# Changes to a minibinder against fumarate hydratase

The target is fumarate hydratase from Sphingobacteriaceae, possibly a single domain of it.

Target sequence: MNPNLQKPGEKYIQGEWQQDSVPAQKRLVAYSLYTLKFSCDSFFVKISSYSKVNYGADTCMNSGHWAEYIRGTYSQKQDTLHLKGQFCNADGSYKDEKGCFRSGDYEEFFKVKHPADSVIQFLSTSNVIPINAHLIKRTSCVPKPL

Starting binder sequence: NRILALIFYDDNGRPFYAIVFEIDEKYDGIVEEYKIKLRELGDDYKKKQEFARKFVKYLLRLLEKE

The predicted pose of the binder on its target:
């Protein structure tokens, strides 16, 4: 194998996955919905957050609906997916810490269940609300030079 | 309605996650029983975190059926 190429990642996860809702959504004061993109060993995540409580005077709160973006690389060992990267702007560019909401380093571990080709569950080891997502776009990896 | 906040802490005592519910007062009995059982665990913070996670899963299932 050529060690100077991008790693292929996990075949089953290649593509775009979308979360439509969370359990008991109406009873949560705040919740987040994920869109996860995996390409080779890279990821790009959009977190759409909603809150019934907002400050009104903070332009970042956007009437209780805002988005955050994360990019990086991932690896998997057994059923555990390890994502490591950083919060970024929507276009993937560097996010200034003076901007709205989270910035800087991101690291998360997910237990993954893949019961069907187009259905996946991510459960963060730091969270109790599962991410139930479905495949919206299938892709294949063409590894890039590092 | 009531606001029920459950905050989870890492091994360093630092909060790393919170779940905040807006629930009907009819659930006050279940919440009070949870608080009593949590107090019975005393300073066993690992078991308290385990019990809190189980309670959140139970509550989510209960509220989903509404």
């Amino acid at each position: 194998m050529n060690p100077n190429l991008q790693k292929p990642g996990e075949k089953y996860i290649q593509g775009e996955w979308q979360q439509d809702s969370v359990p008991a959504q109406k009873r949560l004061v705040a919740y987040s919905l994920y869109t996860l993109k995996f390409s080779c060993d890279s990821f790009f995540v959009k977190i759409s957050s909603y809150s019934k409580v907002n400050y009104g005077a903070d332009t970042c709160m956007n009437s209780g609906h805002w988005a955050e973006y994360i990019r990086g690389t991932y690896s998997q060992k057994q059923d555990t997916l390890h994502l490591k990267g950083q919060f970024c702007n929507a276009d993937g560019s560097y996010k200034d810490e003076k901007g709205c909401f989270r910035s800087g380093d991101y690291e998360e571990f997910f237990k993954v269940k893949h019961p069907a080709d187009s259905v996946i569950q991510f459960l963060s080891t730091s969270n109790v609300i599962p991410i139930n997502a479905h495949l919206i776009k299938r892709t294949s990896c063409v590894p890039k030079p590092l | 309605n009531r606001i029920l906040a459950l905050i989870f802490y890492d091994d360093n005592g630092r909060p790393f996650y919170a779940i905040v519910f807006e629930i009907d007062e009819k659930y006050d009995g279940i919440v009070e029983e949870y608080k009593i059982k949590l107090r019975e665990l005393g300073d066993d913070y690992k078991k308290k975190q385990e019990f809190a996670r189980k309670f959140v899963k139970y509550l989510l299932r209960l509220l989903e059926k509404e």

Every structure and binding outcome here is computed, and none is measured.

1. The starting binder is the first reference. Does it bind better with I to R at position 19, E to D at 22, L to R at 60 and E to D at 66? Its I19 rests on target L28, V128 and I129, E22 pairs with target R27's backbone and K52's charge, L60 grazes the target, and E66 forms a salt bridge with R27. No, predicted binding is far worse. No reliable pose emerges, but a charge placed among I19's hydrophobic partners is one plausible cause.

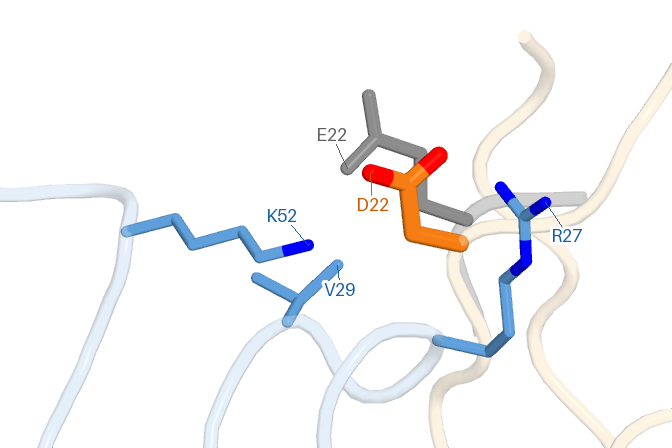
E to D at 22, overlaid on the reference pose, with the old side chain gray, the new one orange and target R27, V29 and K52 blue. Here and below, any dashes link polar atoms that lie close in one sampled model; a bond that most other predictions lack is treated as absent in the text.

2. Would Y to R at position 17 and E to S at 25 keep, gain or lose binding? Binder Y17 lies against target N127 and hydrogen-bonds to it, while E25 has no lasting contact. A gain is predicted, and this becomes the reference. R17 keeps the hydrogen bond, S25 stays free, and binder L60 settles onto target I129. That added packing may help, though neither change can be credited alone.

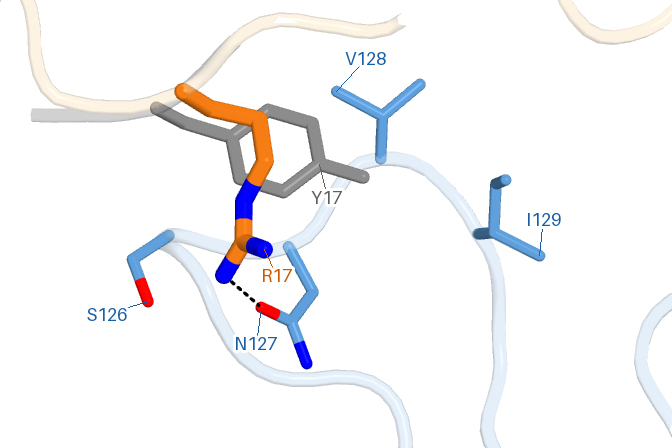
Y to R at 17, with target S126, N127, V128 and I129.

3. Are I to F at position 3 and E to A at 22 expected to increase affinity? Binder I3 brushes target V29, and E22 holds target R27's backbone and K52's charge. No, a large decrease is expected. F3 reaches target V53 and A22 keeps the backbone bond, but the binder shifts, losing its contacts from F16 to target S126 and R17 to N127. The missing K52 salt bridge is a likely contributor.

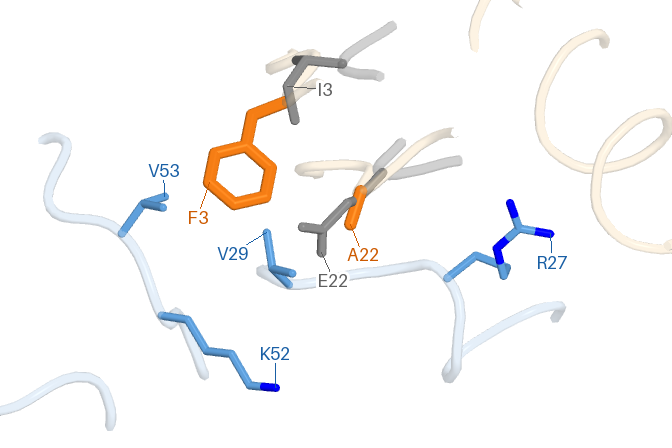
E to A at 22 and I to F at 3, with target R27, V29, K52 and V53.

4. True or false: F to S at position 16, F to Y at 21, R to Y at 53 and L to Y at 63 would favor binding? The old residues touch target S126, L28, V128 and R27 respectively, and R53 also hydrogen-bonds to the target backbone at T125 and N127. False; predicted binding falls sharply. The tyrosines preserve the packing and Y21 adds target R27, but Y53 lacks the backbone bonds and S16 loses steady contact. Either loss could matter.

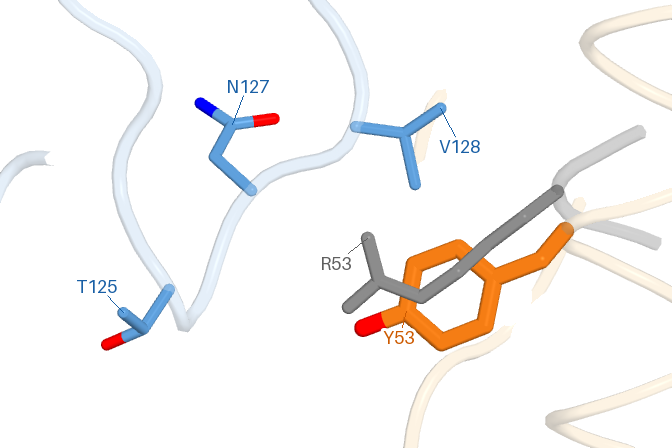
R to Y at 53, with target T125, N127 and V128.

5. Do F to Y at position 16 and E to D at 64 improve binding? Binder F16 leans on target S126, while E64 touches target P23 and hydrogen-bonds to A24's backbone. No, predicted binding stays about the same, and the reference stands. Both new residues preserve those contacts, probably because the ring and the acid are conserved. Binder R17 and R53 give up hydrogen bonds to target N127 and T125 at no evident net cost.

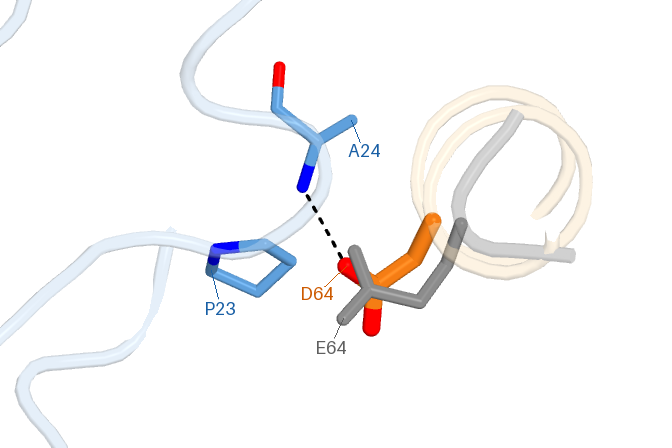
E to D at 64, with target P23 and A24.

6. Is binding kept, gained or lost with F to Y at position 8 and E to D at 66? Binder F8 sits against target V128, and E66 pairs with target R27. It is predicted to be kept, and neither change is carried forward. Y8 hydrogen-bonds to target N127, and D66 retains the salt bridge. The pose shifts, and new packing, including against target Y55 and R102, may offset contacts lost by binder F16, R17 and I19.

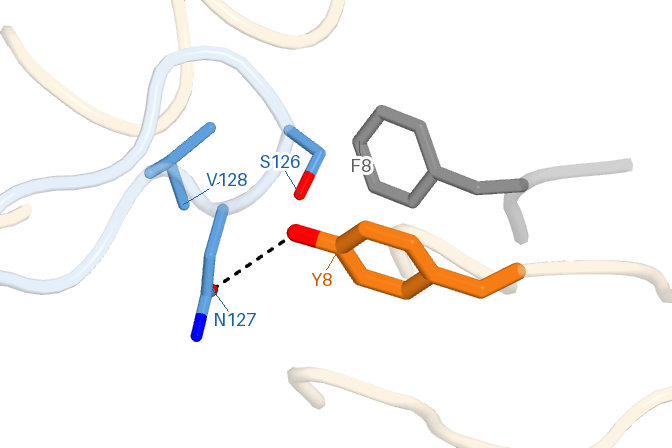
F to Y at 8, with the old binder overlaid on the new pose beside target S126, N127 and V128.

7. Should affinity rise when F to Y at position 8 comes with L to I at 63? Binder F8 contacts target V128, and L63 lies along target R27. No, a large drop is expected. I63 still meets R27, but Y8 only skims the target, the pose shifts, and binder E22 loses its salt bridge to target K52. Since Y8 is tolerated in step 6, suspicion falls on isoleucine, whose branching suits a helix less well, or on the combination.

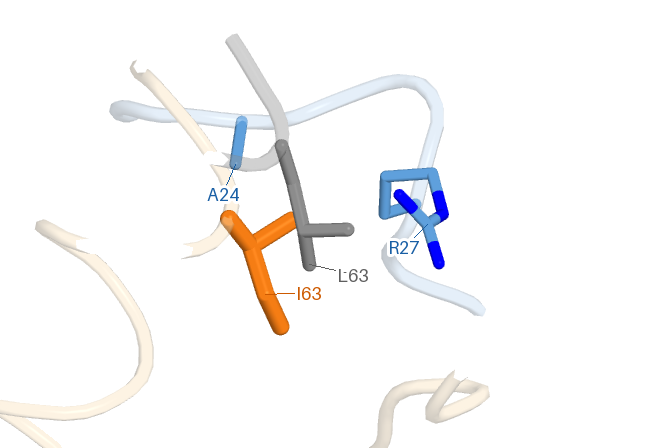
L to I at 63, with target A24 and R27.

8. Is it true that I to L at position 3 and L to Q at 60 would favor binding? Binder I3 grazes target V29, and L60 rests on target P23, L28 and I129. True, predicted binding improves, and this becomes the reference. L3 remains marginal, while Q60 stays against P23 and I129 and hydrogen-bonds to P23's backbone. An amide can make that bond where leucine cannot, which may explain the gain. Binder R17 also trades its bond to target N127 for packing on V128.

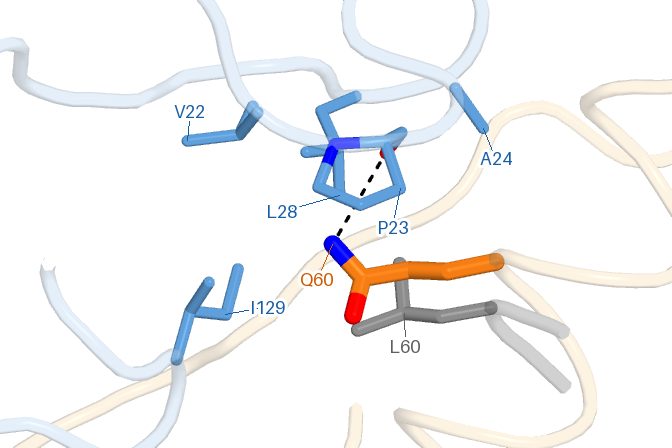
L to Q at 60, with target V22, P23, A24, L28 and I129.

9. Does the binder hold on better with F to L at position 21 and E to Q at 64? Its F21 covers target L28, and E64 touches target P23. No, predicted binding is far weaker. Without a dependable pose, contacts cannot show whether losing the ring or the charge matters more.

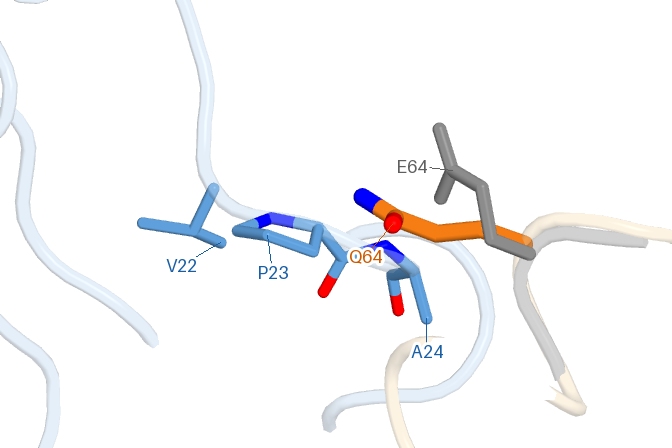
E to Q at 64, overlaid on the reference pose, with target V22, P23 and A24.

10. Would R to Y at position 2 and V to I at 56 maintain, strengthen or weaken binding? Binder R2 has no stable partner on the target, and V56 meets target V128. Much weaker binding is predicted. Y2 stays free and I56 adds target I129, but the binder shifts, taking F16 and R17 off target S126. The extra bulk at 56 may disturb a close fit.

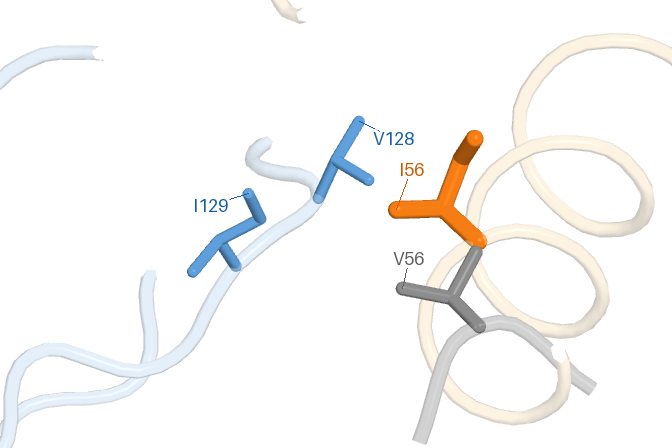
V to I at 56, with target V128 and I129.

11. Is higher affinity expected from R to N at position 17, R to N at 53, Q to L at 60 and E to F at 64? Binder R17, R53 and Q60 hydrogen-bond to the target backbone at S126, T125 and P23 respectively, and E64 touches P23. No, a steep decrease is expected. The binder cannot be placed with confidence. Shorter asparagines and a nonpolar leucine plausibly forfeit those backbone bonds.

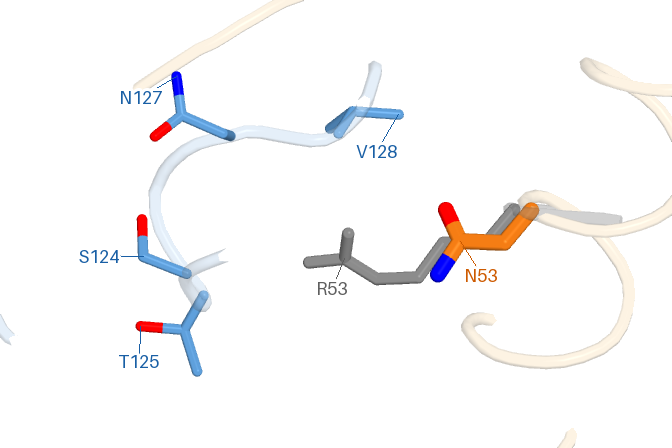
R to N at 53, overlaid on the reference pose, with target S124, T125, N127 and V128.

12. True or false: E to A at position 22 and L to S at 63 would help binding? Binder E22 engages target K52 and R27's backbone, and L63 rests against R27. False; modelled binding is far poorer. No trustworthy pose results, but alanine cannot form the salt bridge and serine offers little packing surface, so both may contribute.

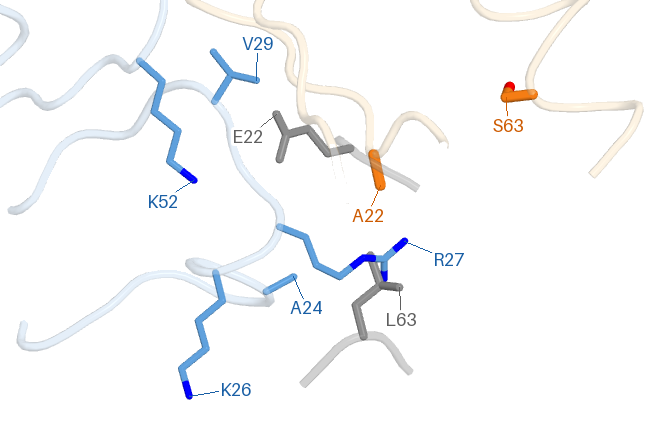
E to A at 22 and L to S at 63, with target A24, K26, R27, V29 and K52.

13. Does binding improve with F to T at position 16, A to E at 18, I to V at 19 and D to S at 24? Binder F16 lies on target T125 and S126, and I19 on V128 and I129, while A18 and D24 make no lasting contact. No, predicted binding is worse. T16 only brushes S126, V19 loses V128, E18 stays free, and S24 grazes target R27. The smaller side chains at 16 and 19 probably cover the target loop less well.

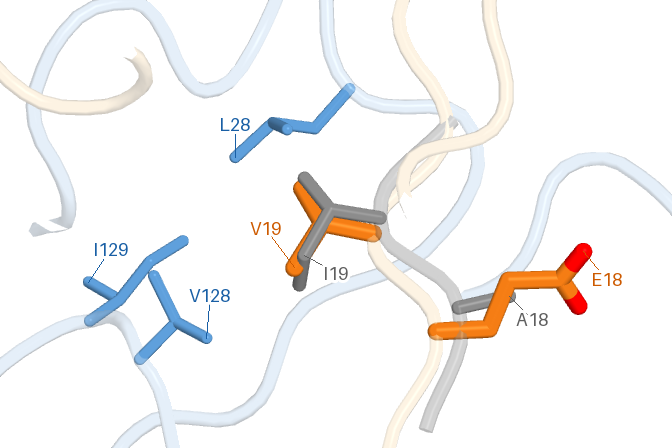
I to V at 19 and A to E at 18, with target L28, V128 and I129.

14. Will F to M at position 21 and L to F at 63 keep, gain or lose binding? Binder F21 contacts target L28, and L63 contacts target R27. A loss is predicted. Both contacts survive and F63 adds target A24, but binder R53 loses its bond to target T125, and Q60 leaves target I129. The altered shapes may unsettle other parts of the interface.

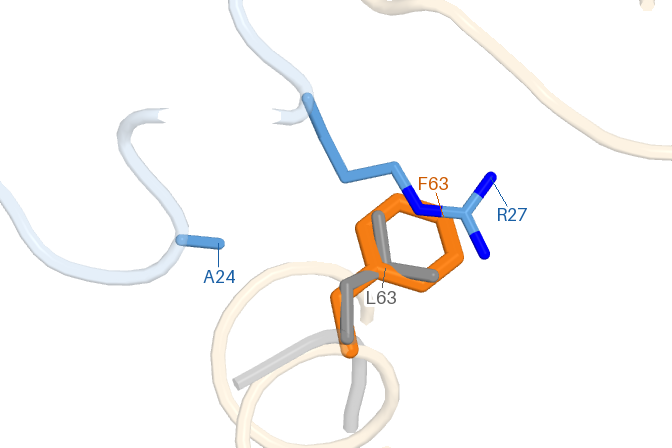
L to F at 63, with target A24 and R27.

15. Are L to E at position 3 and F to G at 16 likely to raise affinity? Binder L3 skims target V29, and F16 covers target T125 and S126. No, a decrease is expected. E3 packs against V29, but G16 makes no steady contact, and binder R17 leaves target S126 and V128 and sits near the like charge of target R102. Removing the ring is the likelier cause, consistent with steps 4 and 13.

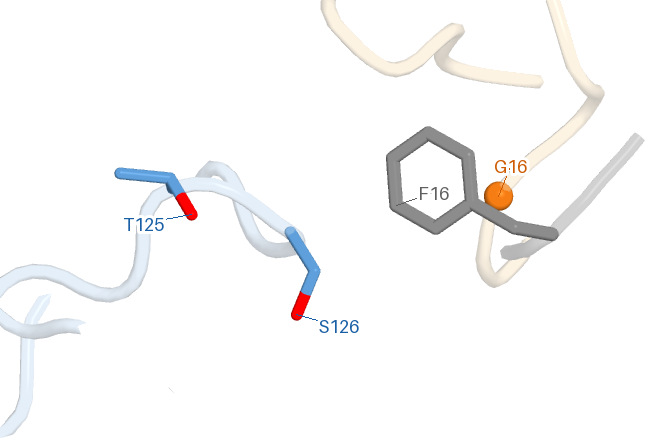
F to G at 16, with target T125 and S126.

16. Is it true that R to Y at position 2, N to D at 12, I to R at 36 and E to D at 66 would favor binding? Of the old residues, only E66 steadily contacts the target, through a salt bridge to R27. True, predicted binding improves, and this becomes the reference. D66 keeps the bridge, and the other new residues stay off the interface. Binder D24 now also pairs with target R27, and R53 packs against target T125. These additions may explain the gain, though no single change can claim it.

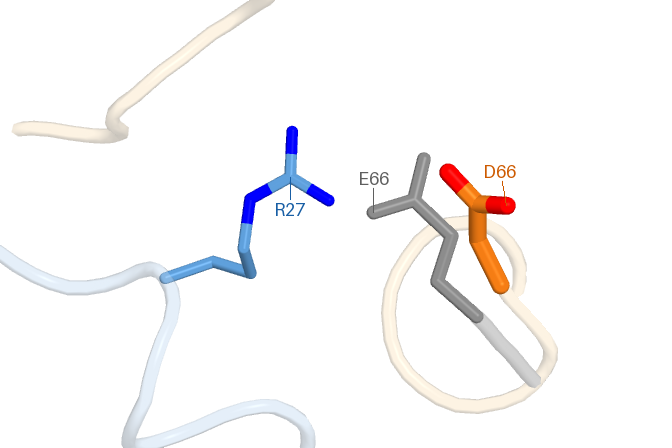
E to D at 66, with target R27.

The best design is that of step 16, which also carries the changes from steps 2 and 8 and is predicted to bind far better than the start.

Its sequence: NYLLALIFYDDDGRPFRAIVFEIDSKYDGIVEEYKRKLRELGDDYKKKQEFARKFVKYLQRLLEKD

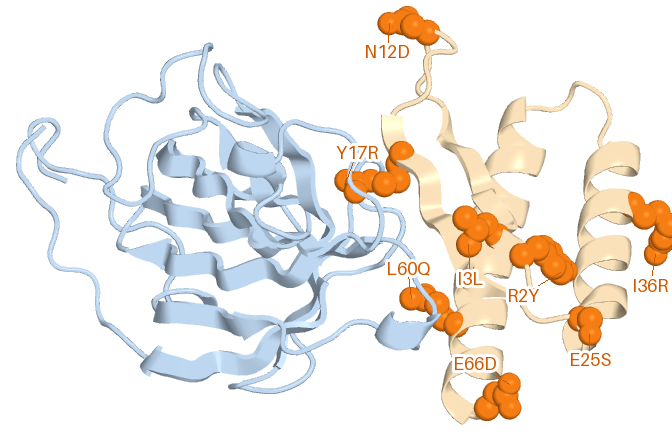
The whole final complex, with the target pale blue, the binder pale orange and side chains that differ from the start as orange spheres.

The predictions favor a binder strand whose positions 20 and 22 pair with the backbone of target V29 and R27, with phenylalanine at 21 against target L28 and glutamate at 22 reaching target K52. Against the target loop from T125 to I129, they favor an aromatic ring at binder position 16, isoleucine at 19, a compact valine at 56, and arginines at 17 and 53, whose long side chains can both pack and donate hydrogen bonds. Target P23 is suited by glutamine at binder position 60 and an acidic residue at 64, and target R27 by leucine at 63 with acidic residues at 24 and 66.

The predictions disfavor designs that remove the ring at 16, shrink or charge 19, shorten 22, enlarge 56, or replace binder F21, R53 or L63. Every step combines changes, so each of these preferences is an inference.